# Fitting a minibinder to a strand edge and its neighboring helices

An exposed β-strand offers a partner backbone hydrogen bonds, but almost any other strand could supply them. A binder must also match the surrounding side chains, covering nonpolar surface without stranding charges or polar groups away from water. This was the problem posed by a transposase IS200-like domain-containing protein from Cytophagales.

Target sequence: MEYYRNLPHFQPLEAAYFITMRLYGSMPKHLIELLKEEQEVVRNRLSASEDTESELYQHQKRYFARFDSFLDRPDNGPYWLSEPAIAEIVKEALHHRAGMEYGLIAFCLMSNHLHLVIHTYGNTKADFFLYRLLQSFKSYTARRANQFLKREGPFWHPESYDHIVRNGDELKRIILYTLNNPVKAGLVAD

Starting minibinder, 64 residues: QKSALTKTIEWAVDQGASVLEVIELPNNKYELTYRLRDLLIRVKFKLKNGKMVITKIKIKKLKQ

In the starting model, the binder's first strand paired through L20, V22 and E24 with the backbone of target I105, F107 and L109. Its first helix lay against a helical stretch of the target running from K172 to V183. Each step tested a mutation on the best design so far, called the incumbent. Binding was never measured; all structures and outcomes here were computed predictions.

## Step 1: E10L

Binder E10, in the first helix, rested against target L176. In the E10L variant, predicted recognition of the target was far poorer than in the incumbent. No reliable binding arrangement emerged. Leucine might seem a natural partner for L176, but the result suggested that this site, near target K172, suited a charged side chain better.

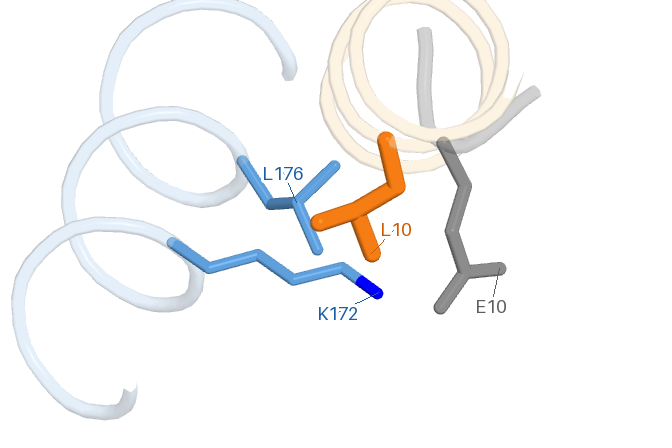
E10L overlaid on the earlier pose near target K172 and L176, with the old side chain gray, the new one orange and target residues blue. These views use one predicted model apiece and draw its polar contacts as dashes; only those that persist from model to model count as bonds in the text.

## Step 2: T6L

Binder T6, a helical turn earlier, hydrogen-bonded to target N180. The T6L form was predicted to grip the target far less tightly, and its placement was uncertain. Leucine has no hydroxyl to offer the asparagine amide, and its extra bulk may also have crowded the helices.

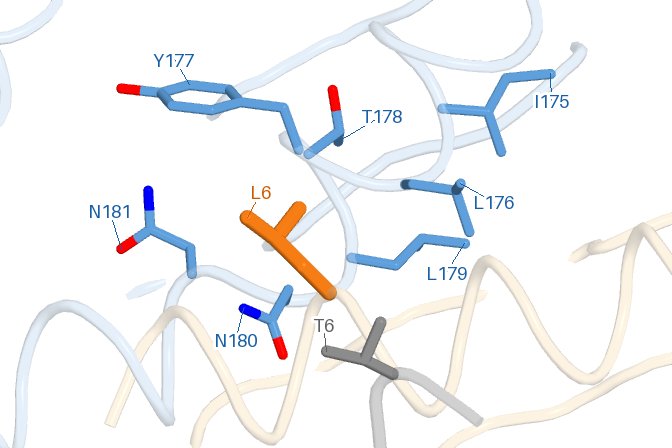
T6L overlaid on the earlier pose, beside target I175 through N181.

## Step 3: E21S

Binder E21, in the pairing strand, hydrogen-bonded to target H95 and lay against F107. E21S greatly stabilized the modelled complex, and the variant became the incumbent.

Serine kept the F107 contact but gave up the bond to H95. Elsewhere, binder E10 gained contact with target K172, while binder E24 no longer nestled against target S111. Holding a carboxylate beside an aromatic ring may have cost more in lost hydration than the hydrogen bond repaid.

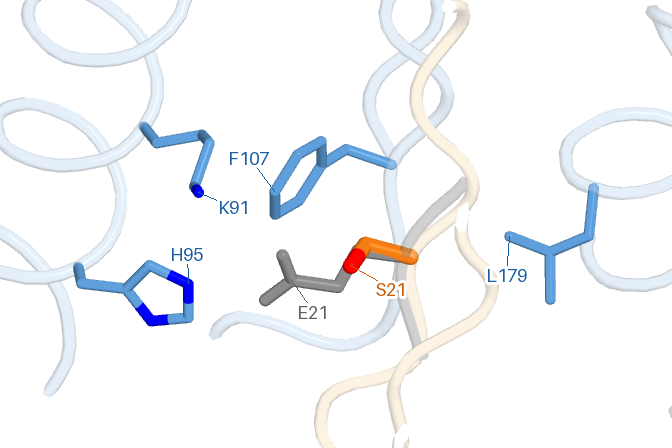
E21S with target K91, H95, F107 and L179.

## Step 4: V19D

Binder V19, in the loop before the pairing strand, touched target L104. For V19D, predicted binding was lower. The binder adopted a different pose, in which aspartate had no lasting target contact. A charge was probably a poor substitute for valine beside a leucine.

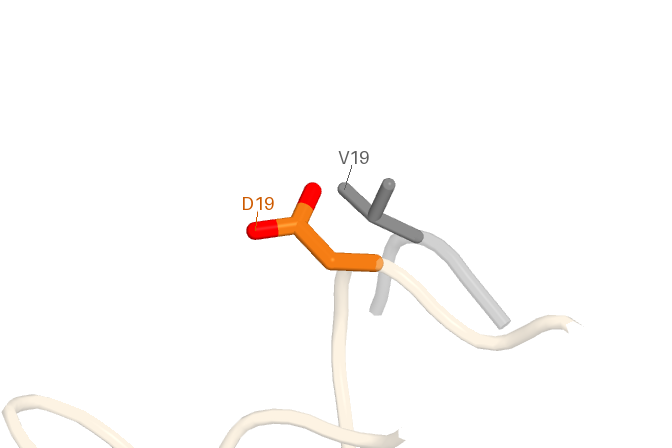
V19D, with the old binder overlaid on the new pose.

## Step 5: T8L

Binder T8, in the first helix, made no consistent contact with the target. With T8L, modelled recognition fell far below that of the incumbent. The binder docked differently, with leucine only grazing target L179. The added nonpolar surface may have disturbed the binder's own packing or favored another arrangement.

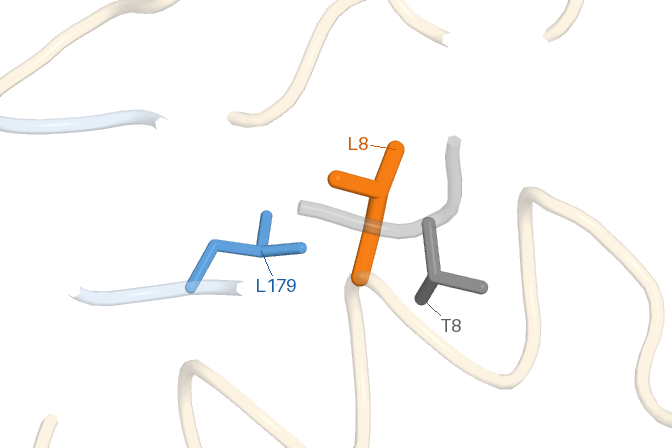
T8L near target L179.

## Step 6: L25K

Binder L25, at the end of the pairing strand, had no regular partner on the target. The L25K form was expected to hold the target much less tightly, and it could not be placed reliably. Interface contacts did not explain this; the leucine may have supported the binder's own structure.

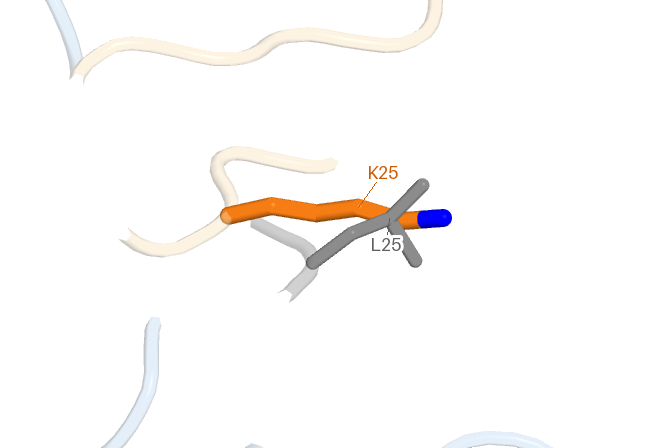
L25K overlaid on the earlier pose.

## Step 7: L5N

Binder L5, near the start of the helix, leaned on target V183. L5N strongly destabilized the predicted complex.

Asparagine made no lasting target contact. Binder S3 lost its hold on target N180 and V183, and binder I9 left target L176, which binder V13 now touched. Removing the nonpolar side chain apparently loosened this end of the helix.

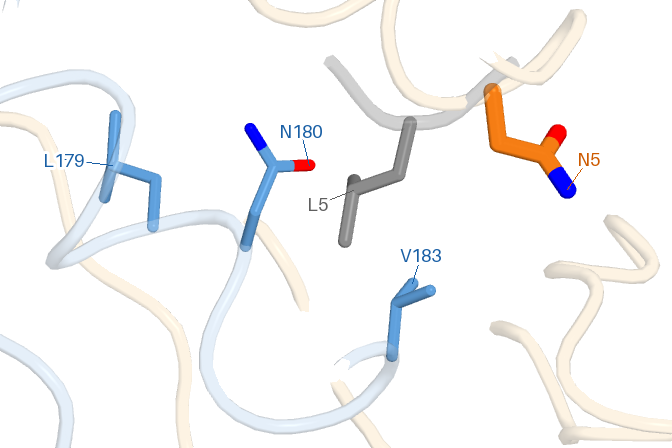
L5N with target L179, N180 and V183.

## Step 8: I9L

Binder I9 sat on the helix face against target L176 and L179. For I9L, computed binding was roughly steady, and the incumbent was retained.

Leucine touched target L179 and N180, and binder V13 reached target K172. Binder S3 lost its hydrogen bond to N180, while binder E10 lost its contact and salt bridge with K172. The similar size and hydrophobicity of the two isomers probably allowed this rearrangement at little net cost.

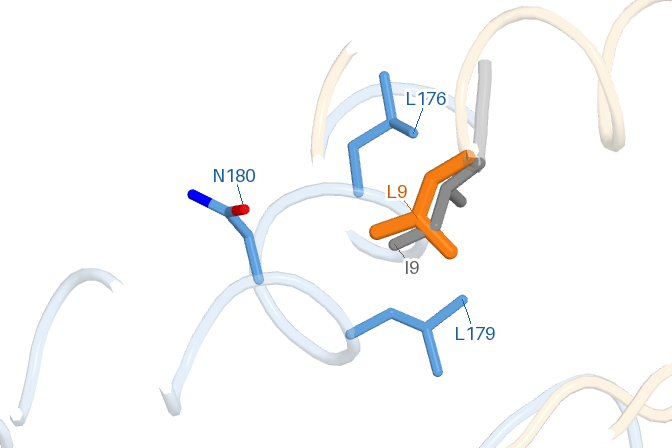
I9L with target L176, L179 and N180.

## Step 9: I23M

Binder I23, in the pairing strand, fitted against target K91, F107 and L109. In the I23M variant, predicted recognition was much poorer than in the incumbent.

Methionine kept those neighbors and also reached target A87, but the binder shifted. Isoleucine's β-branched side chain favors strand geometry, and the longer, more flexible methionine may have held the strand less precisely. An added contact did not ensure a better design.

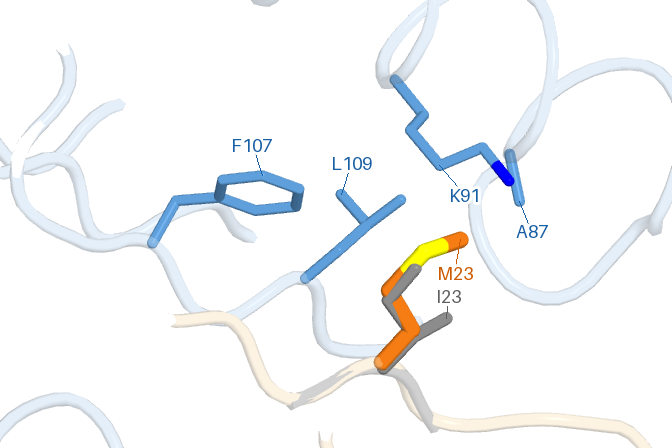
I23M with target A87, K91, F107 and L109.

## Step 10: P26N

Binder P26, in the loop after the pairing strand, brushed target S82. The P26N form gripped the target less tightly in the prediction. Asparagine found no stable partner, and binder E10 lost its close packing with target K172. Proline restricts the backbone, so its replacement may have let the loop move more freely.

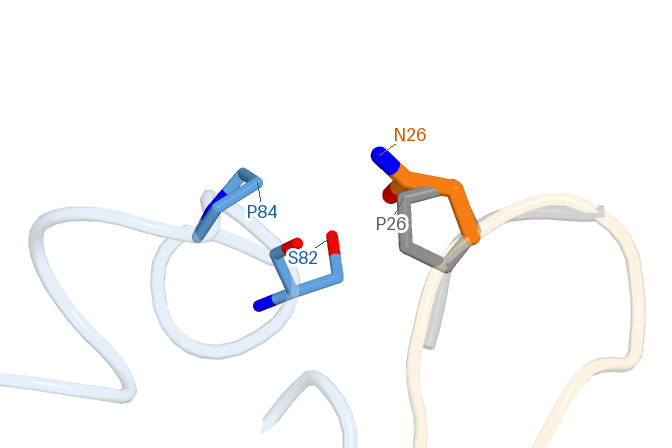
P26N with target S82 and P84.

## Step 11: N27P

Binder N27, next in the same loop, had no sustained target contact. N27P stabilized the modelled complex and was carried forward with E21S in the new incumbent.

Proline likewise stayed clear of the target, but binder E24 gained a hydrogen bond to target S111, beyond its existing bond to that residue's backbone. A stiffer loop plausibly positioned the end of the strand better.

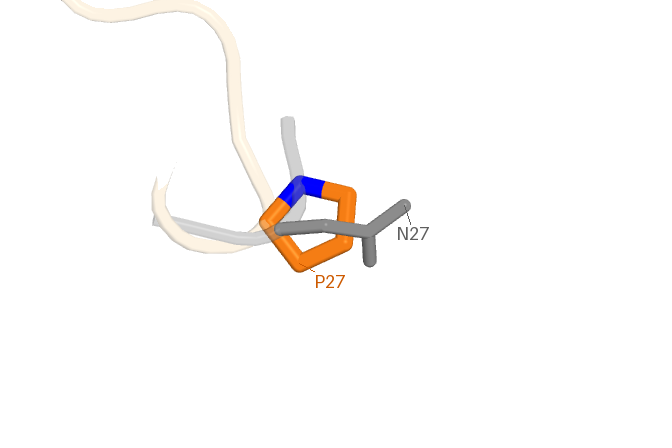
N27P in the binder loop.

## Step 12: L25K

Binder L25 still lacked a regular target contact when lysine was tried beside the altered loop. For L25K, predicted binding was again far lower, with no dependable docking arrangement. Whatever the leucine contributed, the proline at position 27 did not replace it.

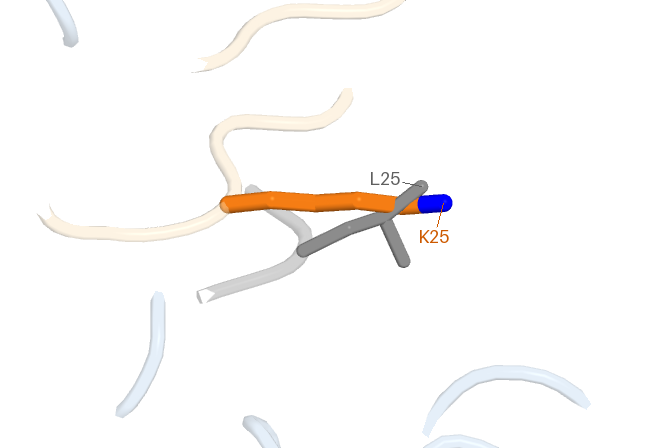
L25K overlaid on the pose of the design carrying N27P.

## Step 13: T8L

Binder T8, still without a consistent target partner, was changed to leucine in the new incumbent. Predicted recognition by this variant was far poorer. As before, the pose changed and leucine only skimmed target L179, suggesting a cause independent of the loop.

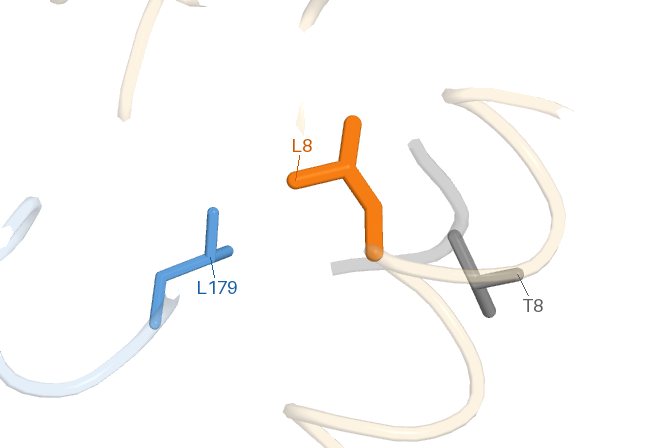
T8L near target L179, in the design carrying N27P.

## Step 14: T8I

The same noncontacting threonine was next replaced by isoleucine, which shares its β-branching. The T8I form was predicted to grip far less tightly, and no trustworthy pose was found. Branching alone was therefore insufficient. All the results at position 8 fitted a need for small size or a hydroxyl, although the interface contacts could not establish either.

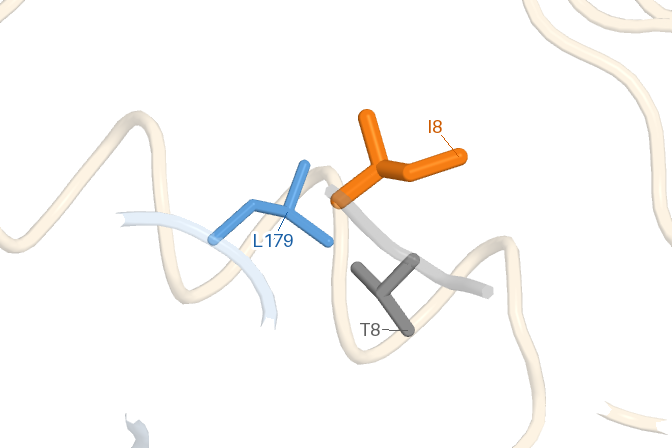
T8I near target L179.

## Step 15: Y30I

Binder Y30, in the second strand, rested on target P182. Y30I left the predicted stability of the complex about unchanged and was not adopted.

Isoleucine preserved the P182 contact. Binder L5 moved from target V183 to P182, binder T6 and I9 settled against target N180, and binder S3 lost its contacts with N180 and V183. Nonpolar cover for the proline seemed to matter more than an aromatic ring.

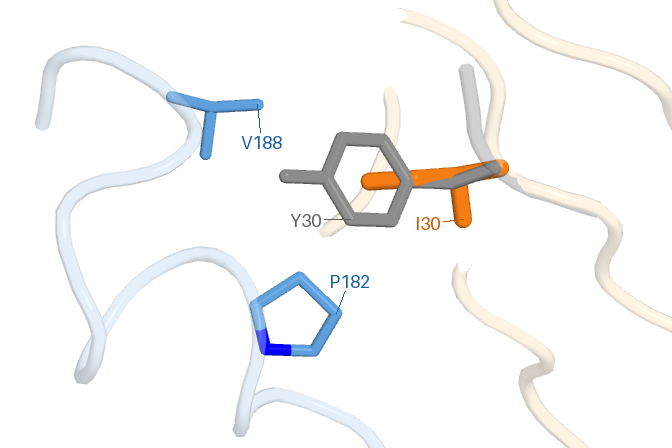
Y30I with target P182 and V188.

## Step 16: E10I

Binder E10 now lay against target K172 and L176 and formed a salt bridge with K172. For E10I, computed binding was far lower.

Isoleucine touched only L176, and binder E24 lost its added hydrogen bond to target S111. As with E10L, a nonpolar replacement seemed ill suited to the lysine's surroundings. The salt bridge was probably not the whole explanation, since I9L had lost it at little cost.

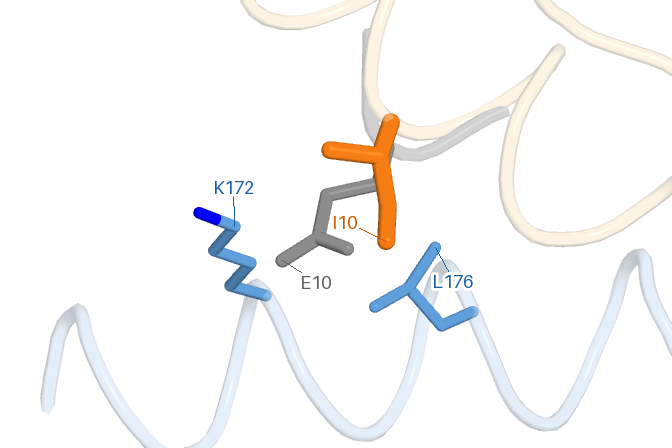
E10I with target K172 and L176.

## The resulting design

The best design carried E21S and N27P. Its interface was modelled with confidence, and its predicted binding was far better than that of the starting minibinder.

Final sequence: QKSALTKTIEWAVDQGASVLSVIELPPNKYELTYRLRDLLIRVKFKLKNGKMVITKIKIKKLKQ

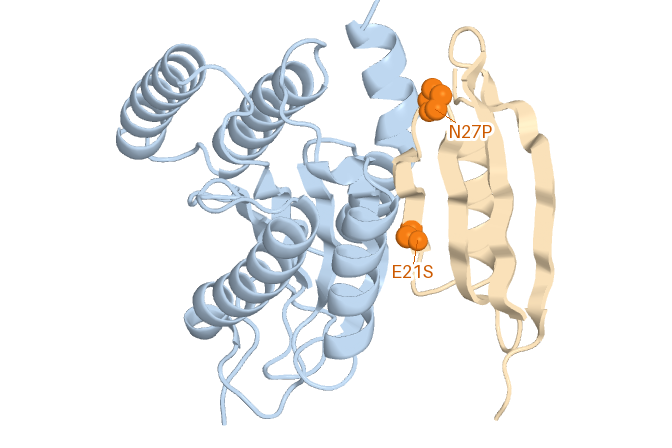
The final complex, with the target pale blue, the binder pale orange and the side chains that differ from the start shown as orange spheres.

## What the predictions favored at this site

The models centered on a binder strand pairing through L20, V22 and E24 with target I105, F107 and L109, although those binder positions were not varied. Along it, the predictions favored small, neutral serine at 21 beside target F107, isoleucine over methionine at 23, and nonpolar valine at 19 beside target L104. Prolines at 26 and 27 were preferred in the following loop.

Against the target's helical stretch, they favored leucine at binder position 5 near V183, threonine at 6 for N180, and isoleucine or leucine at 9 over L179. Binder position 30 accepted tyrosine or isoleucine against target P182. Glutamate was preferred at binder position 10, where it joined the untested D14 in pairing with target K172.

The changes to avoid were polar replacements at binder positions 5 and 19, large aliphatic side chains at 6, 8 and 10, and lysine at 25. Positions 8, 25 and 27 showed that a residue could strongly or plainly influence predicted binding without itself holding the target.